# Mutations in a minibinder against a DUF6950 domain-containing protein

The starting design is a 63-residue minibinder that lays its first strand alongside a strand of its target, a DUF6950 domain-containing protein.

Target sequence: MVRRDDWEARLGRFIADNRARPFEWGQHDCILMACAAVEAMTGFDAAKAYRGQYTDRAGSAKALRELGEGTLLKTVDAVFKRKPPSFAQRGDLVWFAGSVGVCMGAQGLFVGEERLADKAGLTMREGLIAIPRRDFVKAWAV

Starting design: VLYRLRDAEDLDDEDIEEVIRRLLADPDVARVRVVRTNSGEVTFTVTRKNGETEAVPAAVVYQ

Predicted starting complex, target first:
């Protein structure tokens, strides 16, 4: 698959539209978000067969067995080429904490929740959570 | 401490808040960041007063 000429603008728009979108099995989860970003950049939806096919963790595991390679990691490996995580570029896929996300350069974006706490208080939000590039465990070229 | 990074998948909100409280009890810890990804894995990162950040490893989590 090949990136469109305006892939950066399309990726930026996709991220802006989904930054605060909460997790939802089968509609907006780590692989579906990652593949939607890839679709924004390339026009190709690698997750087309999965969308709307499951509603919980057990269903997602069943979908990976029936439509994928058994696990999330093996399924991503079957579609995208590995590269050293230190070479991840904007728009590439990255791995952290059992999940796939999208590299934006200095950070990767992952569907999830974040709590920030100090002695004064605690805040929480859901959406695309930023992880510094030093924490990427795996990467794939897009 | 009972919690390890890999075992954090079992943590509920009350467990997470207790780990945060214990980490902030250290006077050198300025902030705690907790991330739960889609996998259910929960990670804890501390920022110390000197600005240094580090992940909380399983060996540091204790009662």
């Amino acid at each position: 698959m090949v990136r469109r000429d305006d892939w950066e603008a399309r990726l930026g728009r996709f991220i802006a539209d989904n930054r605060a979108r909460p997790f939802e099995w089968g509609q907006h989860d780590c692989i579906l978000m990652a593949c939607a970003a890839v679709e924004a950049m390339t026009g190709f939806d690698a997750a087309k067969a999965y969308r709307g096919q499951y509603t919980d963790r057990a269903g997602s595991a069943k979908a990976l067995r029936e439509l994928g390679e058994g696990t999330l990691l093996k399924t991503v490996d079957a579609v995208f080429k590995r590269k050293p995580p230190s070479f991840a570029q904007r728009g590439d896929l990255v791995w952290f904490a059992g999940s796939v996300g999208v590299c934006m350069g200095a950070q990767g974006l992952f569907v999830g929740e974040e709590r920030l706490a100090d002695k004064a208080g605690l805040t929480m939000r859901e959406g695309l959570i930023a992880i510094p590039r030093r924490d990427f465990v795996k990467a794939w070229a897009v | 401490v009972l919690y390890r990074l890999r075992d954090a998948e079992d943590l509920d909100d009350e467990d997470i808040e207790e780990v945060i409280r214990r980490l902030l009890a250290d006077p050198d810890v300025a902030r705690v960041r907790v991330v739960r990804t889609n996998s259910g894995e929960v990670t804890f990162t501390v920022t110390r007063k000197n600005g240094e950040t580090e992940a909380v490893p399983a060996a540091v989590v204790y009662q």

Binder V32, V34 and R36 form backbone hydrogen bonds with target A117, R115 and E113, respectively. The following loop, carrying N38 and S39, reaches target F23, C30 and S99, while the binder's first helix rests against target R115, A117 and D118. All structures and binding effects here are computed and would need experimental confirmation.

Each trial is compared with the parent, the best design so far.

## Trial 1

D13Y + R31I + R36Y + N38G is predicted to bind far worse, and no reliable pose emerges. In the parent, helix residue D13 and strand residue R36 form salt bridges with target R115 and E113, while N38 nestles against target F23, D29 and C30. Replacing all three side chains may remove too many anchors.

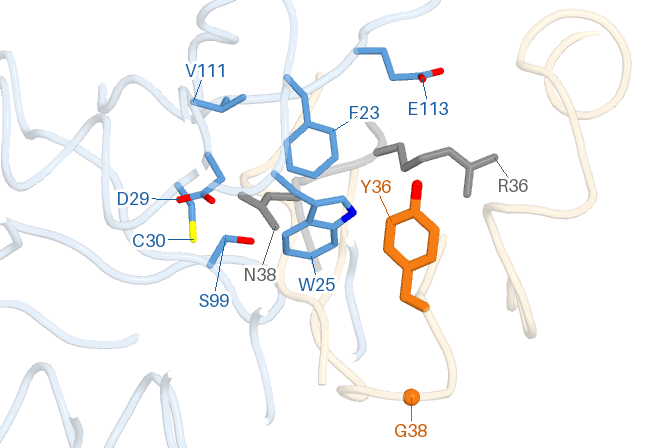
N38G and R36Y overlaid on the parent's pose near target F23, C30 and E113, with old side chains gray, new ones orange and target residues blue. Each close-up shows one of several predicted models, with close polar atoms joined by dashes; the text goes by what most predictions agree on, which may be fewer bonds.

## Trial 2

E18G + T37Y is predicted to boost binding and becomes the parent. At the end of the first strand, T37 hydrogen-bonds to target A97 and S99. Tyrosine gives up those bonds but keeps the packing against target F96 and A97 and reaches target I131. Covering this hydrophobic patch plausibly outweighs the losses, which include binder R36's salt bridge. Helix position 18 makes no lasting target contact, though its contribution is not isolated.

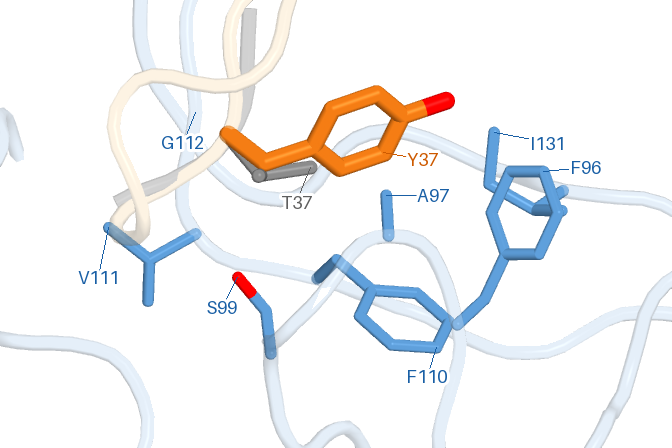
T37Y beside target F96, A97, S99 and I131.

## Trial 3

With E9P + L24R + R36P + E41D, computed binding goes down sharply, leaving the binder's placement uncertain. R36 pairs with the backbone of target E113 in the parent. Proline lacks an amide hydrogen and fits strands poorly, making it a likely culprit, although L24R could also bring positive charge near target K119.

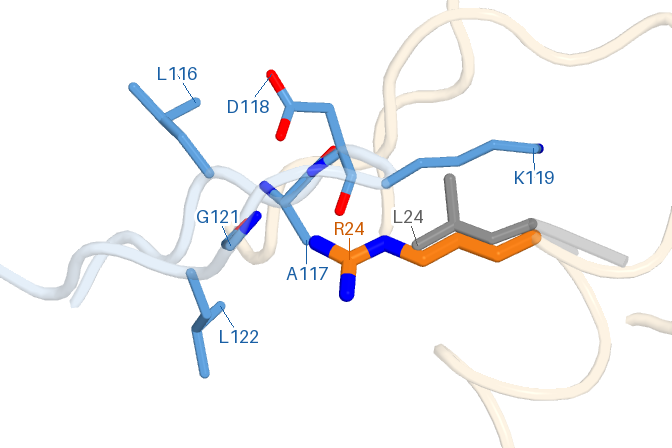
L24R overlaid on the parent's pose near target A117, D118 and K119.

## Trial 4

V32A + V34L is less likely to bind, by the model. Both strand positions keep their backbone bonds to target A117 and R115, and leucine adds packing against the latter. The contacts do not explain the decline; losing two strand-favoring valines may matter.

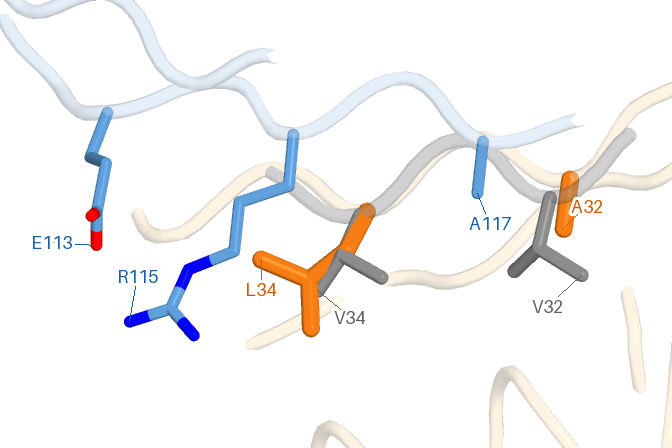
V34L and V32A opposite target E113, R115 and A117.

## Trial 5

R33F + R36W is predicted to diminish binding greatly and yields no dependable pose. The parent's R33 forms a salt bridge with target E114, lies against target L116 and hydrogen-bonds to the backbone of target A130. Phenylalanine can supply neither polar interaction, and two bulky rings may crowd the paired strands.

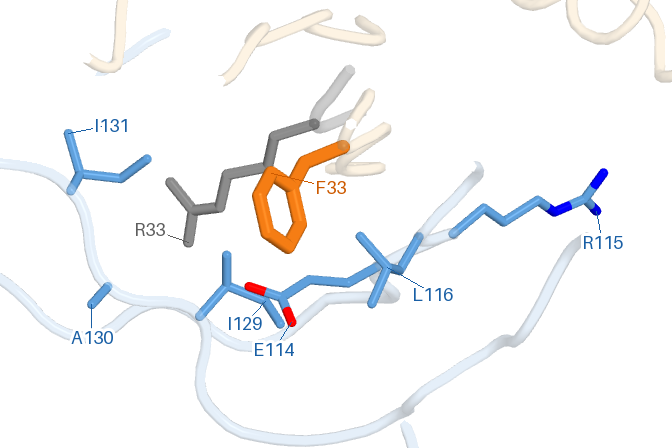
R33F near target E114, L116 and A130.

## Trial 6

Computed binding goes down with L24F + N38W. In the helix, F24 still touches target A117 and D118 but loses the backbone bond to target K119. In the loop, W38 reaches target W25 and L72 and gains backbone bonds to target R57 and S99, yet forfeits the hydrogen bond to target C30. The added contacts apparently fail to compensate.

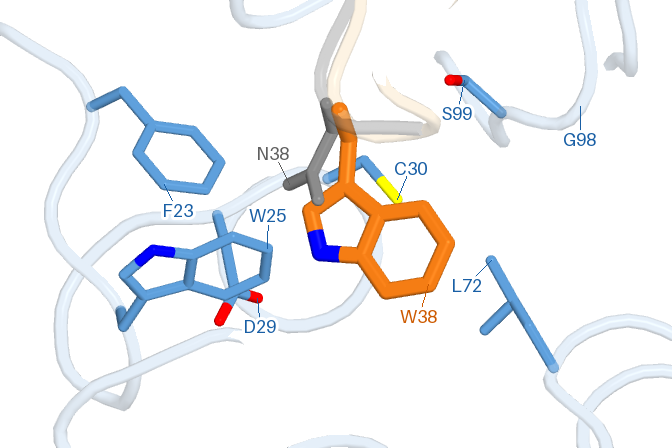
N38W among target F23, W25, C30 and L72.

## Trial 7

V35P + Y37W is much less likely to bind, by the model. P35 still meets target I129, and W37 extends to target F110 and I129. However, binder N38 loses its bond to target C30, and binder T43 leaves target F96. Proline may strain the strand, or tryptophan may displace its neighbors.

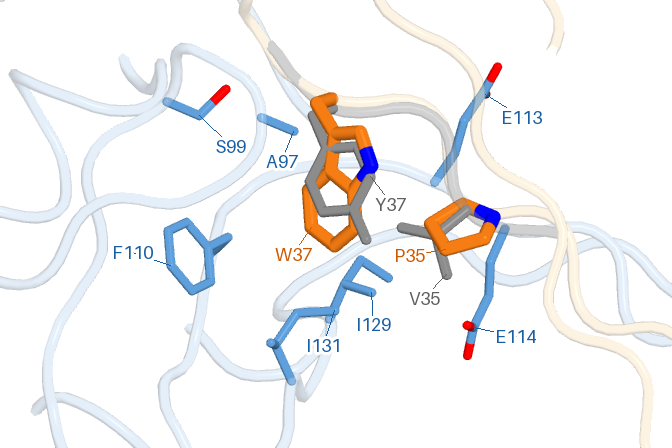
Y37W and V35P near target F110, I129 and I131.

## Trial 8

V35Y + Y37W is predicted to bind far worse. Y35 adds a hydrogen bond to target E114, and W37 again spreads across the hydrophobic patch. Meanwhile, binder R33 loses its bond to target A130, and binder T43 again leaves target F96. Both tryptophan variants suggest excess bulk, but both also alter position 35.

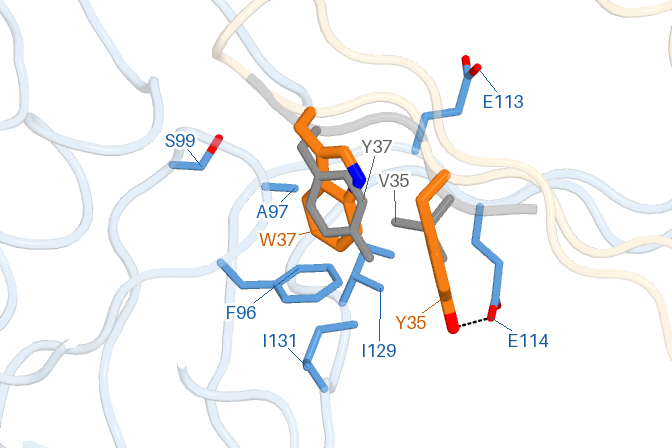
Y37W and V35Y near target F96, E114 and I129.

## Trial 9

For L24I + V32W + V34N + S39H, computed binding drops steeply. W32 gains packing against target R115, A117 and L122, but the binder's helix loses several contacts: position 24 disengages, D13 loses its salt bridge to target R115, and I16 no longer rests on that residue. H39 trades bonds to target A97 and S99 for contact with target F23 and W25. Either disturbance could contribute.

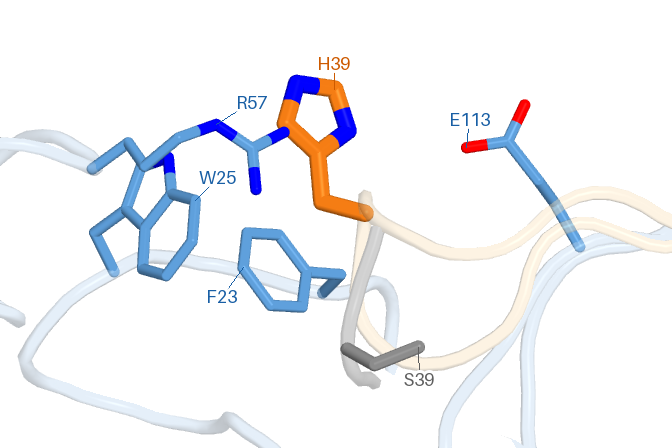
S39H near target F23, W25 and R57, with the parent overlaid on the new pose.

## Trial 10

E9D + V29I + S39R + E41F is predicted to diminish binding. R39 touches target F23 but loses serine's bonds to target A97 and S99. F41, on the second strand, meets target A97 as glutamate does, and positions 9 and 29 only graze the target. The lost loop bonds offer the simplest explanation.

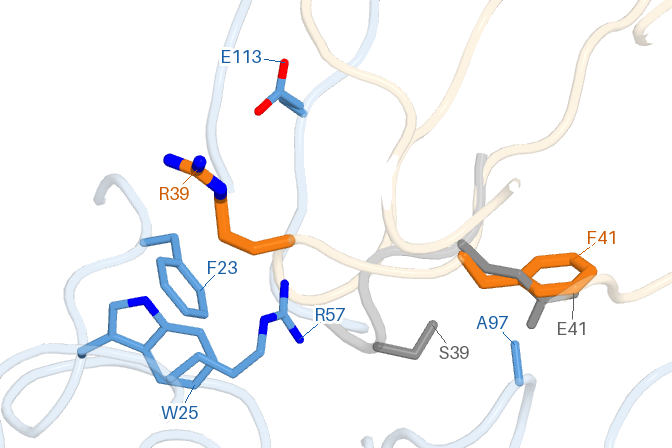
S39R and E41F near target F23, R57 and A97, with the parent overlaid on the new pose.

## Trial 11

V35L + R36A lowers computed binding. Leucine adds contact with target E114, and A36 keeps the backbone bond to target E113 while removing a positive charge near target R115. These changes look harmless, so the cause is unclear, although binder T43 does lose contact with target F96.

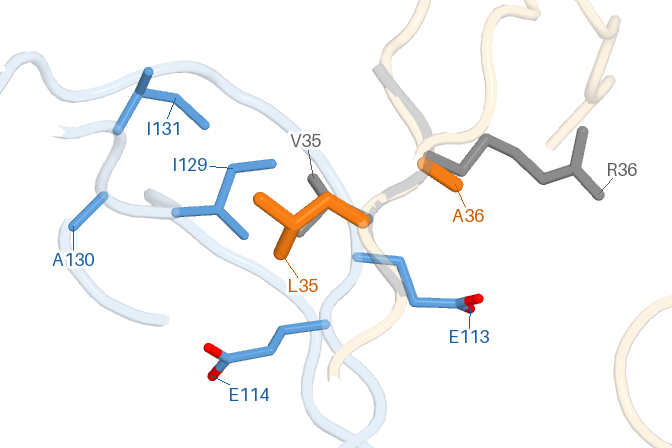
V35L and R36A beside target E113, E114 and I129.

## Trial 12

By the model, L24Q + R31I + V35A + E41Y is less likely to bind. Q24 only brushes target A117 and D118, and A35 scarcely reaches target I129, whereas the parent's side chains pack at both sites. Contacts at binder positions 31 and 41 change little, so reduced nonpolar packing probably contributes.

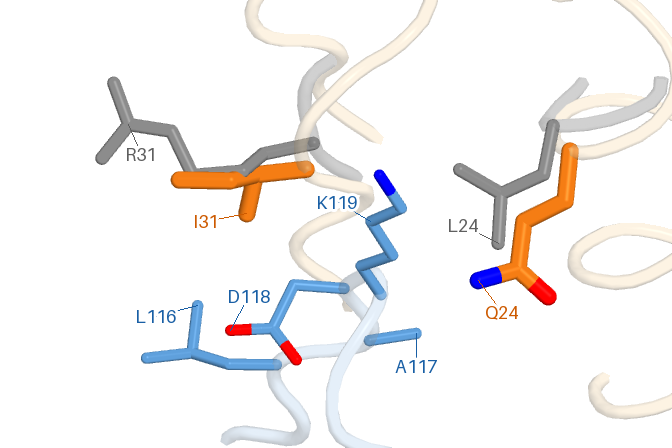
L24Q and R31I near target L116, A117 and D118.

## Trial 13

V32A + R33P sends computed binding far down, with no trustworthy pose. Proline removes arginine's interactions with target E114, L116 and A130. It also sits between two binder residues that pair with the target backbone, where it could distort the strand.

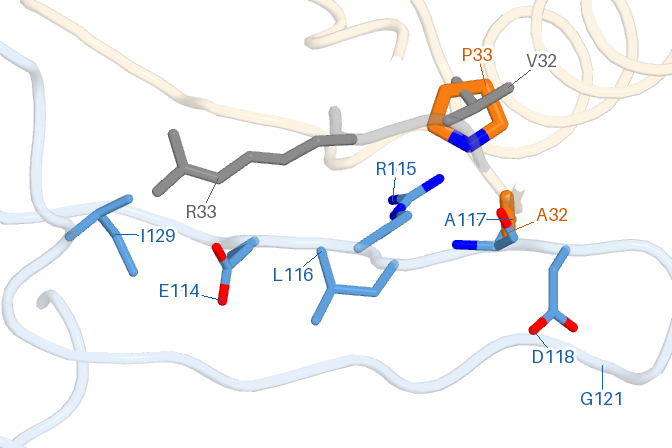
R33P and V32A overlaid on the parent's pose near target E114, L116 and A117.

## Trial 14

A30H + Y37F leaves predicted binding about the same, and the parent stays. Strand position 30 remains peripheral. F37 keeps the contacts with target F96, A97 and I131 and adds target S99 and F110, suggesting that tyrosine's hydroxyl is dispensable.

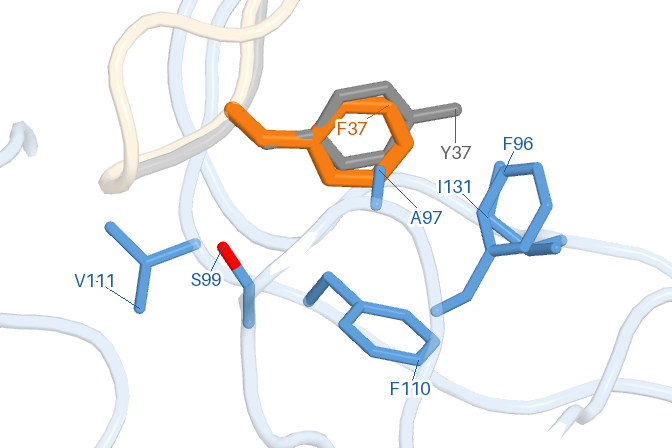
Y37F among target F96, A97, F110 and I131.

## Trial 15

E9Y + R33M + V35L + S39V is predicted to bind worse. M33 preserves packing against target L116 but loses the salt bridge to target E114 and the bond to target A130. V39 exchanges its bonds to target A97 and S99 for contact with target F23 and W25. L35 again reaches target E114, while position 9 stays off the interface. The lost polar interactions are a plausible cause.

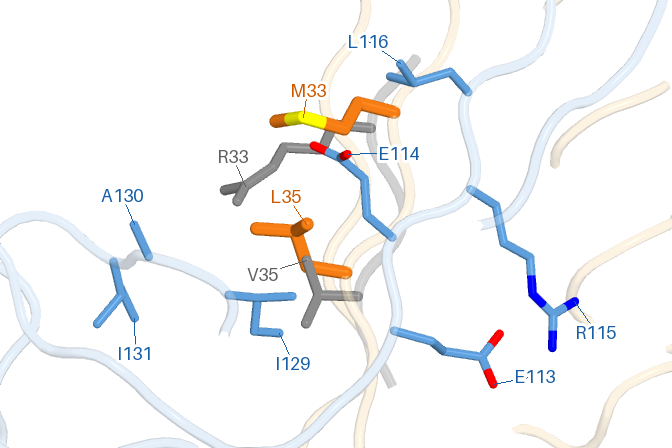
R33M and V35L near target E114, L116, I129 and A130.

## Trial 16

R4S + R31E + V34A + N38S is predicted to bind better and becomes the parent. S38 keeps asparagine's contacts with target F23 and C30 and regains a backbone bond to target V111. A34 stays paired with target R115, which gains a salt bridge from binder E17 and packing from binder I20; the smaller side chain may make room for the helix. Binder V29 adds a backbone bond to target K119. S4 has no lasting target contact and E31 very little, but no mutation can be credited alone.

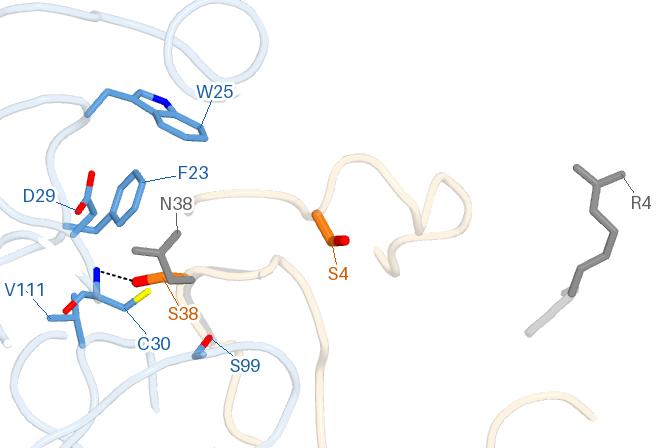
N38S and R4S, shown with target F23, C30 and V111.

## Trial 17

With V1Q + Y37M, computed binding is essentially unchanged, so neither mutation is kept. M37 lies against target F96, S99, F110 and I131, though no longer target A97, and the binder's first residue loses only a glancing contact. A flexible hydrophobic chain seems able to replace the ring.

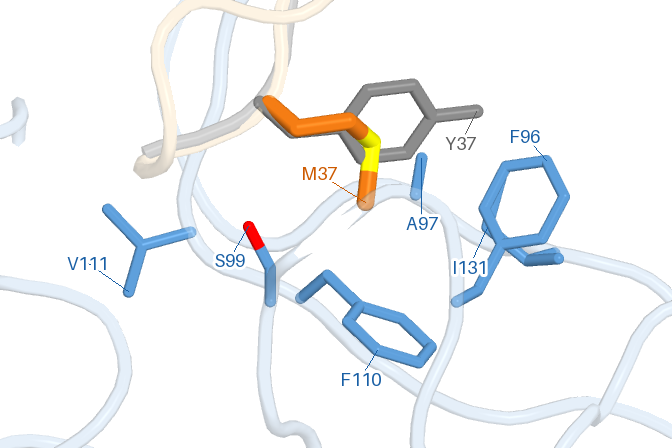
Y37M among target F96, S99, F110 and I131.

## The final design and what the target favors

The best design comes from trial 16. It carries R4S + E18G + R31E + V34A + T37Y + N38S, has a confidently modelled interface and is predicted to bind better than the start.

Final design: VLYSLRDAEDLDDEDIEGVIRRLLADPDVAEVRAVRYSSGEVTFTVTRKNGETEAVPAAVVYQ

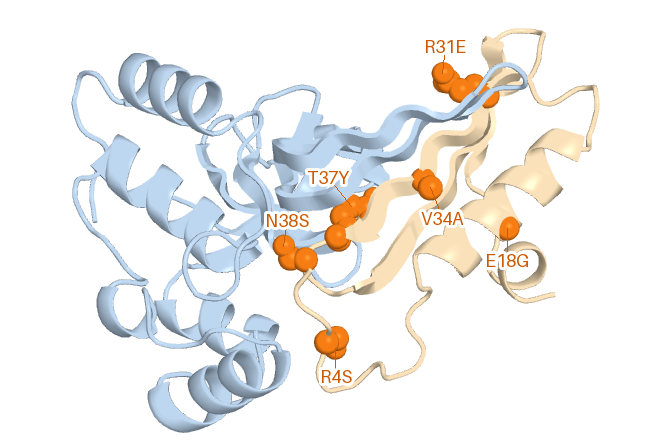
The final complex, with the target pale blue, the binder pale orange and side chains that differ from the start as orange spheres.

The predictions favor a binder strand whose positions 32, 34 and 36 pair with the backbone of target A117, R115 and E113. Along it, they favor valine at 32, arginine at 33 and 36 facing target E114 and E113, a small residue at 34, and valine at 35 against target I129. Position 37 suits tyrosine, phenylalanine or methionine over target F96 and I131.

In the loop, small polar residues at 38 and 39 supply hydrogen bonds to target C30, A97 and S99. The helix contributes L24 against target A117 and D118, and surrounds target R115 with acidic D13 and E17 and nonpolar I16 and I20.

The predictions disfavor proline in the pairing strand, aromatic residues at 33 or 36, tryptophan at 37 or 38, larger residues at 39, and replacement of binder L24 or V35. Because every trial combines mutations, these preferences remain inferences.